Scientist: How does a nanobody grip a helical surface where acidic and basic side chains lie right beside exposed hydrophobic ones? That is the problem at this site on a HEPN domain-containing protein from the TACK group.

The target sequence is: MRIDPSSEVNYRMKLCLKYLERAERFFLTKDYKECVEASQLAAENAAKAVIALRMLPSWSHDPSEELLKVAEELEGEKKEIAKKLARIAHELAPEHGIATYGKPEEGLTPWDIYDNESAYEALGKARKAVELAKRILEGEF

The starting nanobody is: QVQLVESGGGLVQAGGSLRLSCAASGFSISNALAAWYRQAPGKEREWVAAIDSLTGSLKYADSVKGRFTISRDNAKNTVYLQMNSLKPEDTAVYYCYVLGEGEYWGQGTQVTVSA

A model of the two together, with the target as the first chain:
């Protein structure tokens, strides 16, 4: 079986896989804020790849509402998988701003905020998000 | 139950070679991030080499590029580290690390490179 690609789905999948690769490398070298930053982008683009099945994804860093709309058009277990992916993307979305700007009102840079545990959690979510997107996209073209 | 068992360490002269093995049980390594770390006496554990979880891309620390090769054999569920042109500064305990459904460390294998 071959997915018959559209340009947007394929582009978003390429992006999400590159960000996941970067997140894993950053985790291995203990670059935790960079790991979280890349993890968020991996999950965001995994969700956007699925959104692209039905609509052009917006520029939002939280694609969860758009993905939930698309999920209602999916059949069987793919609907529930898409809802799970939407939840993951929503949970990670706040990290985009924090990983970029930190918490300036508290005097914290992004490197003050993230550690092994937070990077481990974000990376695990990103790995799951990419896996879920691949499962949804299988057979959709 | 997940278990990582390293083997292949030992004493070797500078310029020599060793091959480390890390046999995994309890889950498949084919979709996991697999890596080797090392820790020299008095130093922090440092990353050495990795196989990315989904792409399978191979990555190396600058200090070992061109000398070490990471690989895996999915049929044997085993990760390897081929270490060539060994130097005294490669002396360390080498640890297998796998991130899949959980995070797992091996117990380590000693590599000692004599001048």
């Amino acid at each position: 079986m071959r997915i018959d690609p559209s340009s947007e789905v394929n582009y978003r999948m390429k992006l999400c896989l590159k960000y996941l690769e970067r997140a894993e490398r950053f985790f291995l070298t203990k670059d935790y804020k960079e790991c979280v930053e890349a993890s968020q982008l991996a999950a965001e683009n995994a969700a956007k790849a699925v959104i692209a099945l039905r609509m052009l994804p917006s520029w939002s860093h939280d694609p969860s509402e758009e993905l939930l709309k698309v999920a209602e058009e999916l059949e069987g277990e793919k609907k529930e998988i898409a809802k799970k992916l939407a939840r993951i993307a929503h949970e990670l979305a706040p990290e985009h701003g924090i990983a970029t700007y930190g918490k300036p009102e508290e005097g914290l840079t992004p490197w003050d905020i993230y550690d092994n545990e937070s990077a481990y959690e974000a990376l695990g979510k990103a790995r799951k998000a990419v896996e879920l997107a691949k499962r949804i996209l299988e057979g959709e073209f | 139950q997940v278990q990582l068992v390293e083997s292949g360490g030992g004493l070797v002269q500078a310029g020599g070679s060793l091959r480390l093995s890390c046999a995994a049980s309890g889950f498949s390594i084919s979709n996991a991030l697999a890596a080797w770390y090392r820790q020299a006496p008095g130093k922090e554990r440092e990353w050495v080499a990795a196989i990315d979880s989904l792409t399978g891309s191979l990555k190396y620390a600058d200090s070992v590029k061109g000398r070490f090769t990471i690989s895996r054999d999915n049929a044997k569920n085993t990760v390897y580290l081929q270490m060539n042109s060994l130097k005294p500064e490669d002396t360390a305990v080498y640890y297998c690390y796998v991130l899949g459904e959980g995070e797992y460390w091996g117990q380590g294998t000693q590599v000692t490179v004599s001048a």

Colleague: It has to cover the greasy patches without stranding a charge away from water or a partner. All the structures and outcomes here are computed from models of the complex, and none is measured.

Scientist: What does S53D, in the binder's CDR2, do?

Colleague: It comes out behind the start in the prediction. Ser53 hydrogen-bonds to the target's Glu24 and Arg127, whereas the variant cannot be placed reliably. A carboxylate so near Glu24 would probably be repelled.

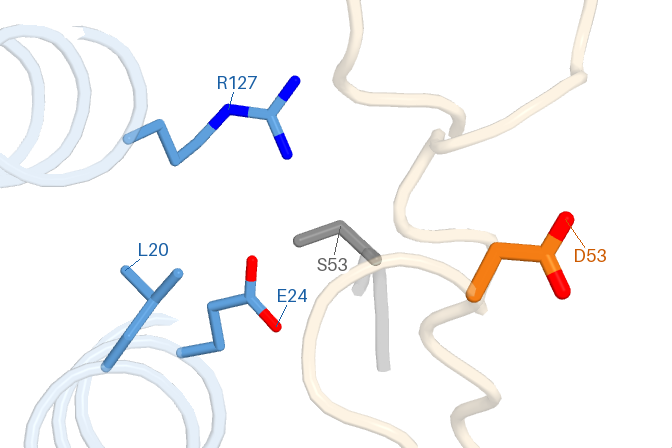
S53D overlaid on the earlier pose near target Leu20, Glu24 and Arg127, with the old side chain gray, the new one orange and target residues blue. Here and below, any dashes link polar atoms that lie close in one sampled model; only those that persist from model to model count as bonds in the text.

Scientist: And L33I, in CDR1?

Colleague: That underperforms in silico. Leu33 rests against target Glu24 and Leu28, and with isoleucine the docking becomes uncertain. Both are hydrophobic, so branching nearer the backbone may be a poorer fit.

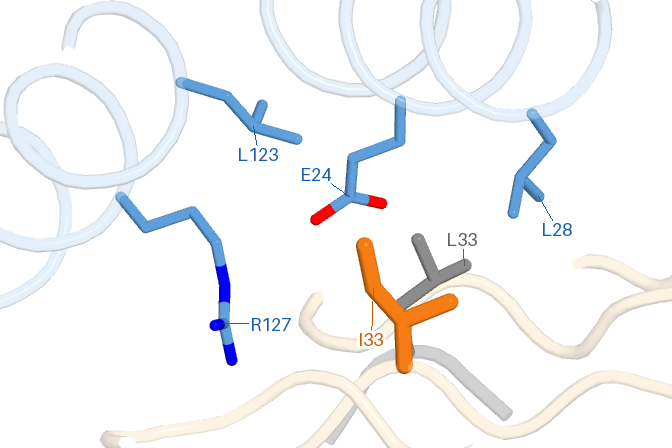
L33I with target Glu24, Leu28, Leu123 and Arg127.

Scientist: What about A34L, L54F and E103Q together, one in each CDR?

Colleague: The variant falls far behind in the prediction. In the start, Ala34 has no lasting target contact, Leu54 lies against target Leu20 and Val130, and Glu103 against target Tyr120. No dependable arrangement emerges afterward, and the blame cannot be divided among the replacements.

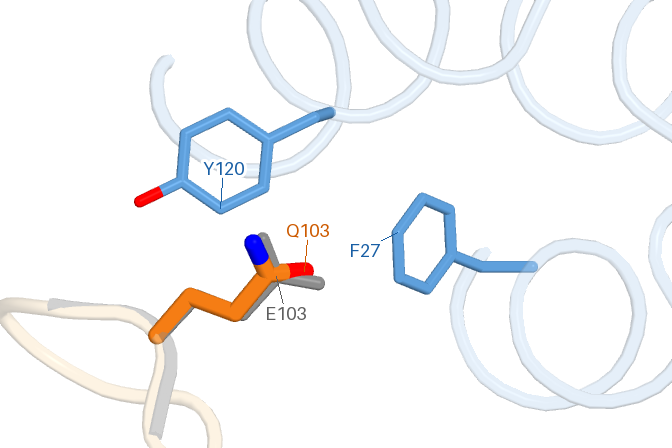
E103Q overlaid on the earlier pose, with target Phe27 and Tyr120.

Scientist: How does L99E, in CDR3, fare?

Colleague: It underperforms badly in silico. Leu99 sits among the target's Phe27, Tyr120 and Leu123, and the glutamate variant finds no convincing placement. Burying a charge in that hydrophobic patch would likely be costly.

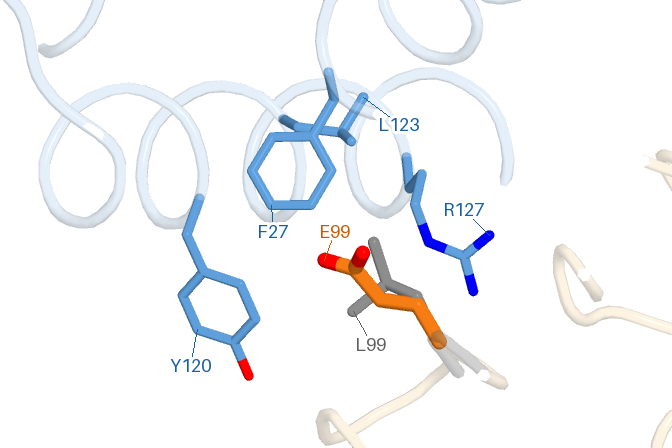
L99E overlaid on the earlier pose, with target Phe27, Tyr120, Leu123 and Arg127.

Scientist: Suppose L33N is combined with K59I in CDR2 and G100Y in CDR3?

Colleague: The prediction puts that far behind the start. The replacements remove Leu33's hydrophobic contact with target Leu28 and Lys59's salt bridge to target Glu21, and add bulk where Gly100's backbone bonds to target Arg127. Any of these could matter, and the new geometry is too uncertain to interpret.

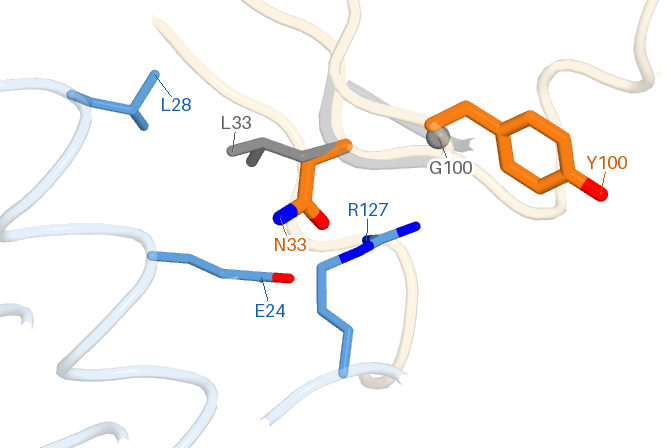
L33N and G100Y overlaid on the earlier pose, with target Glu24, Leu28 and Arg127.

Scientist: What happens with S53A?

Colleague: It comes out far ahead in the prediction and becomes the current lead. Ala53 gives up serine's hydrogen bonds and has no steady contact itself, and binder Lys59 loses its salt bridge. However, binder Asp52 gains a salt bridge to target Arg127 and no longer sits close to the like-charged target Glu21, while binder Leu54 also meets Arg127. The smaller side chain may let the loop settle in a way that suits Asp52.

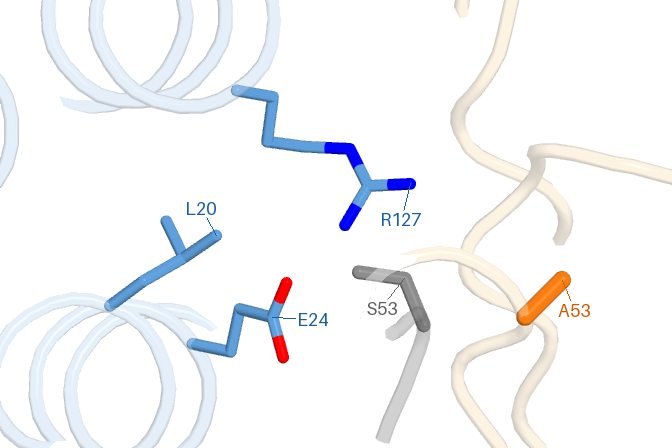
S53A with target Leu20, Glu24 and Arg127.

Scientist: From that lead, what about A53S with L99F?

Colleague: The pair underperforms heavily in silico. It restores serine and enlarges Leu99, which touches target Tyr120 and Leu123, and no trustworthy binding geometry results. Undoing the previous gain could explain much of this, so it is a poor test of phenylalanine.

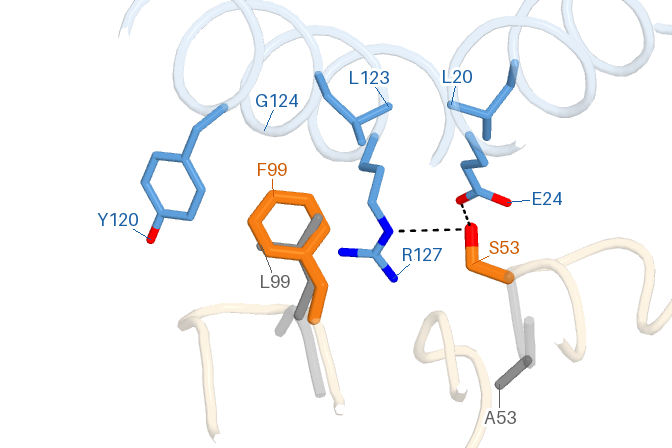
L99F and A53S with target Glu24, Tyr120, Leu123, Gly124 and Arg127.

Scientist: And L54F alone?

Colleague: It lands far behind the current lead in the prediction. The ring keeps leucine's contacts with target Leu20, Arg127, Val130 and Glu131, but the backbone hydrogen bond to target Lys134 disappears. Binder Asp52 also loses its bridge to Arg127 and is again near target Glu21. The larger residue seems to disturb the arrangement that accommodates that aspartate.

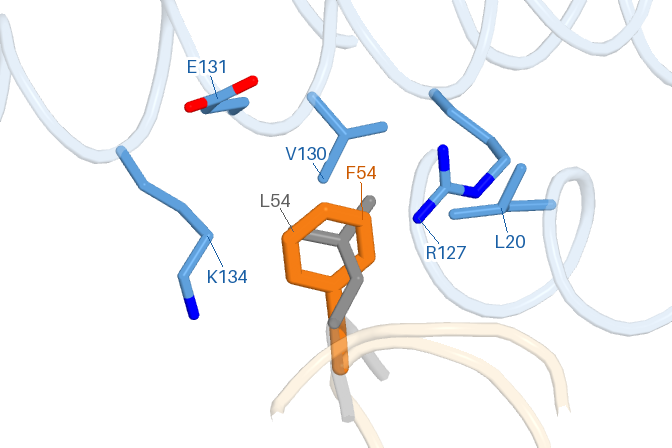
L54F with target Leu20, Arg127, Val130, Glu131 and Lys134.

Scientist: What of S57T in CDR2 with G102A in CDR3?

Colleague: In silico, it underperforms by a wide margin. Ser57 lies against target Glu21, and Gly102 only grazes target Tyr120. Each gains just a methyl group, yet the model no longer places the binder with confidence. The contacts do not explain why.

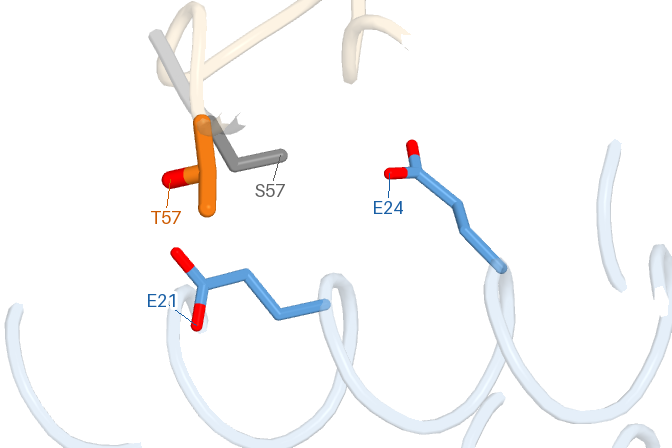
S57T overlaid on the earlier pose, with target Glu21 and Glu24.

Scientist: How about D52S, A53S and E103Q?

Colleague: That is about level in the prediction, so the current lead stays. Ser52 only brushes the target, giving up both the attraction to its Arg127 and the repulsion from its Glu24. Ser53 regains hydrogen bonds to those residues, binder Leu54 loses its bond to target Lys134, and Gln103 meets target Tyr120 as glutamate does. Gains and losses appear to cancel.

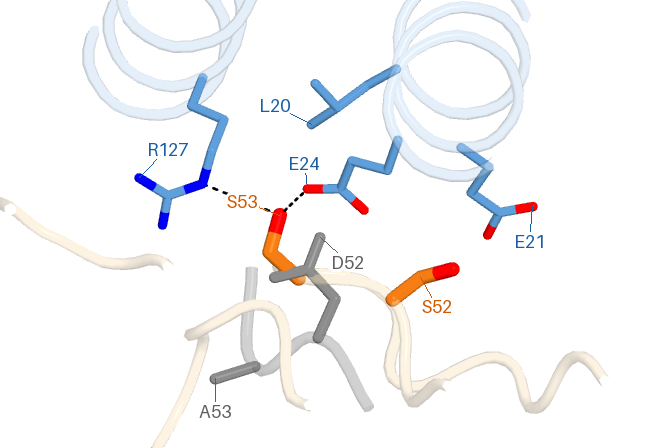
D52S and A53S with target Leu20, Glu21, Glu24 and Arg127.

Scientist: And just D52S with A53S?

Colleague: Again roughly a tie in silico, and the lead is unchanged. The serines make the same contacts, so E103Q seems to matter little here. This variant is simply the start plus D52S, yet it matches a lead far ahead of the start. That suggests Ser53 is acceptable once the neighboring aspartate is gone.

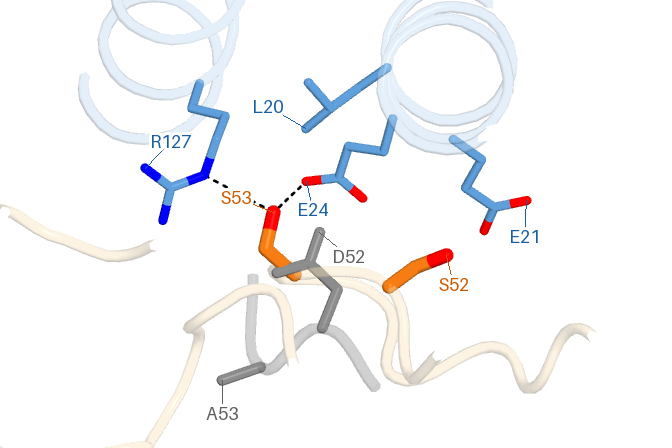
D52S and A53S beside target Leu20, Glu21, Glu24 and Arg127.

Scientist: What do D52S, L54F and L99F do together?

Colleague: They outperform the current lead in silico, and all three carry forward alongside Ala53. Ser52 hydrogen-bonds to target Glu24, where aspartate faced a like charge. Phe54 spreads over target Leu20, Arg127, Val130, Glu131 and Lys134, while Phe99 reaches target Gly124 as well as Tyr120 and Leu123. In the binder's framework, Glu44 gains a salt bridge to target Lys30, though Tyr37 loses its bond to the backbone of target Leu28.

Both phenylalanines appear in earlier losing variants, all of which retain Asp52. Perhaps Phe54 fits once the loop need not accommodate that charge, but no single replacement can be credited.

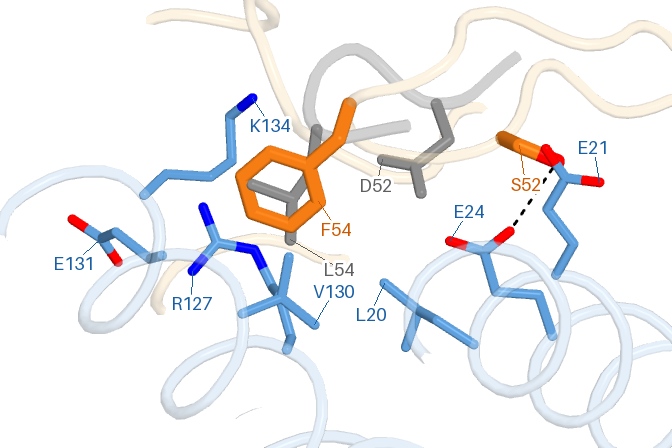
L54F and D52S with target Leu20, Glu21, Glu24, Arg127, Val130, Glu131 and Lys134.

Scientist: On that background, what about A53S and E103Q?

Colleague: This variant comes out ahead in the prediction and takes over as the current lead. Ser53 keeps alanine's backbone bond to target Glu24 and adds side-chain bonds to Glu24 and Arg127, while binder Ser52 releases Glu24. The backbone of binder Gly100 also bonds to Arg127, and Gln103 stays against target Tyr120. The added hydrogen bonding is a plausible cause, though the two replacements are not separated here.

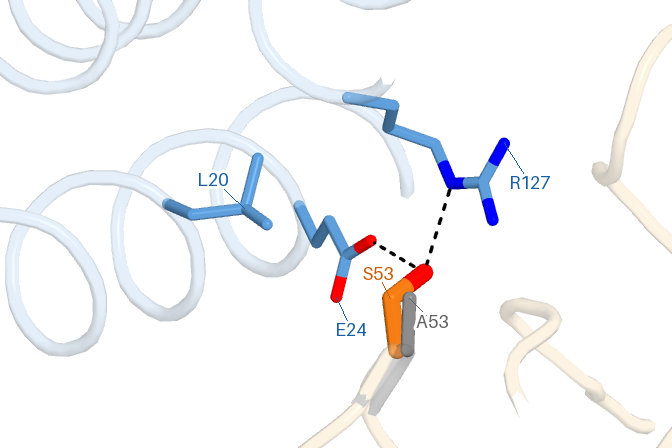
A53S with target Leu20, Glu24 and Arg127.

Scientist: What follows from L33F with A50N and S53E in CDR2?

Colleague: It drops far behind in the prediction. In the lead, Leu33 contacts target Glu24 and Leu28, Ala50 skims Leu28, and Ser53 bonds to Glu24 and Arg127. The variant's placement is unresolved. Glutamate might repel Glu24, and the larger residues might crowd Leu28.

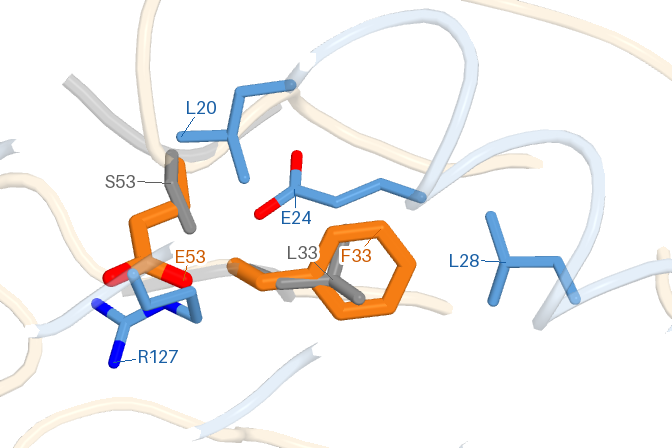
S53E and L33F overlaid on the earlier pose, with target Leu20, Glu24, Leu28 and Arg127.

Scientist: And L33Y, S53K and G100Q?

Colleague: That set greatly underperforms in silico, with no reliable docking. Leu33, Ser53 and Gly100 all engage the target around Glu24 and Arg127, and all become larger. Lysine could in principle pair with Glu24, but it would also lie near the positive Arg127. Crowding and charge are both possible causes.

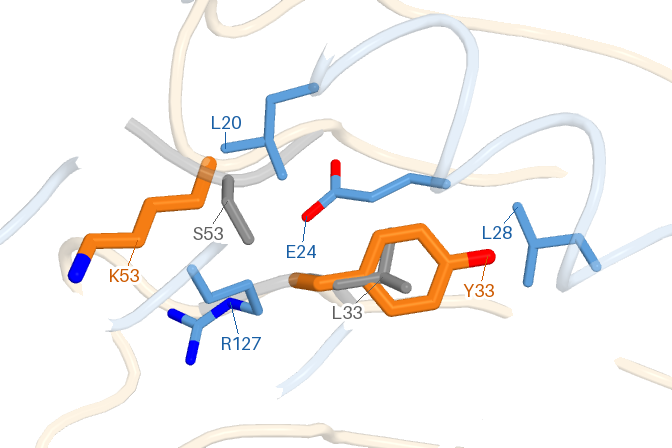
L33Y and S53K overlaid on the earlier pose, with target Leu20, Glu24, Leu28 and Arg127.

Scientist: What about N31R in CDR1 with S57P?

Colleague: The prediction leaves it far behind the current lead. Arg31 keeps asparagine's backbone bond to target Arg127 and adds no new partner. Pro57 loses serine's hydrogen bond to target Glu21, and binder Glu44 loses its bridge to target Lys30. Binder Ser52 regains its bond to target Glu24, evidently without compensating. Proline may reshape CDR2, but the arginine could contribute too.

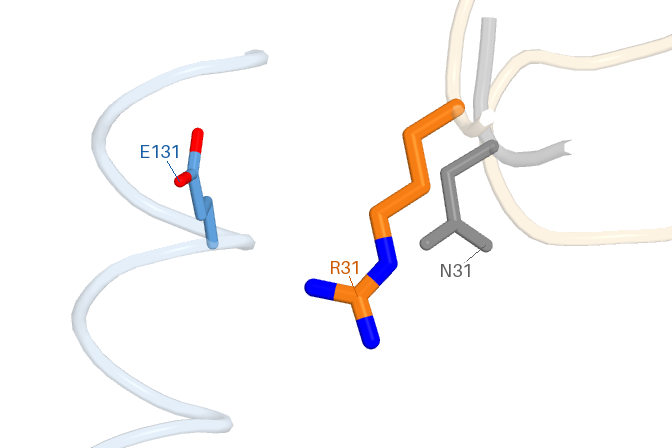
N31R with target Glu131.

Scientist: Which design is best overall?

Colleague: The one carrying D52S, L54F, L99F and E103Q, with position 53 back at its original serine. It comes out far ahead of the start in the prediction, with a confidently modelled interface.

Its sequence is: QVQLVESGGGLVQAGGSLRLSCAASGFSISNALAAWYRQAPGKEREWVAAISSFTGSLKYADSVKGRFTISRDNAKNTVYLQMNSLKPEDTAVYYCYVFGEGQYWGQGTQVTVSA

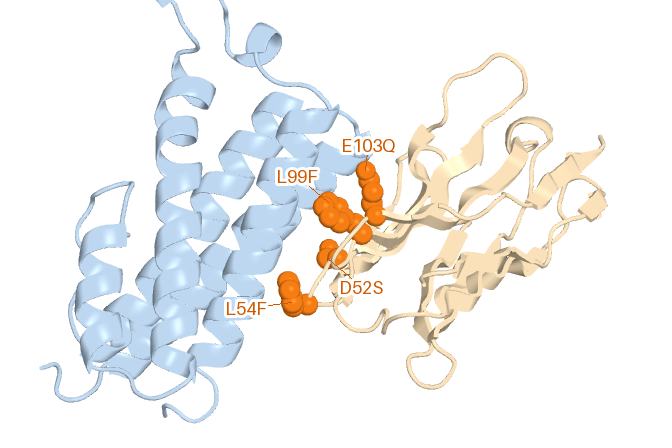
The final complex, with the target pale blue, the binder pale orange and side chains that differ from the start as orange spheres.

Scientist: So what does this target want from a binder?

Colleague: The predictions favor hydrophobic cover around a small, neutral, hydrogen-bonding center. Binder Phe54 covers target Leu20 and Val130, and binder Phe99 covers target Tyr120, Leu123 and Gly124, though these rings come out ahead only together and with Ser52. The binder's Leu33, Tyr37 and Trp47 surround target Leu28, and its Tyr97 meets target Phe27.

At the center, the predictions favor serine at binder positions 52 and 53, with Ser53 linking target Glu24 and Arg127. If Asp52 stays, alanine is preferred at 53. The backbones of binder Asn31 and Gly100 also hold Arg127, while binder Ser57 and Lys59 pair with target Glu21, and binder Glu44 with target Lys30.

They disfavor aspartate at binder position 53, glutamate at 99 and even isoleucine at 33. Other charges at 53, other replacements of Leu33, bulk at 100 and changes to Ser57 also look unpromising, though that evidence comes only from combinations. Each replacement is best judged with its neighbors, since one that falls behind alone can belong to the best predicted design.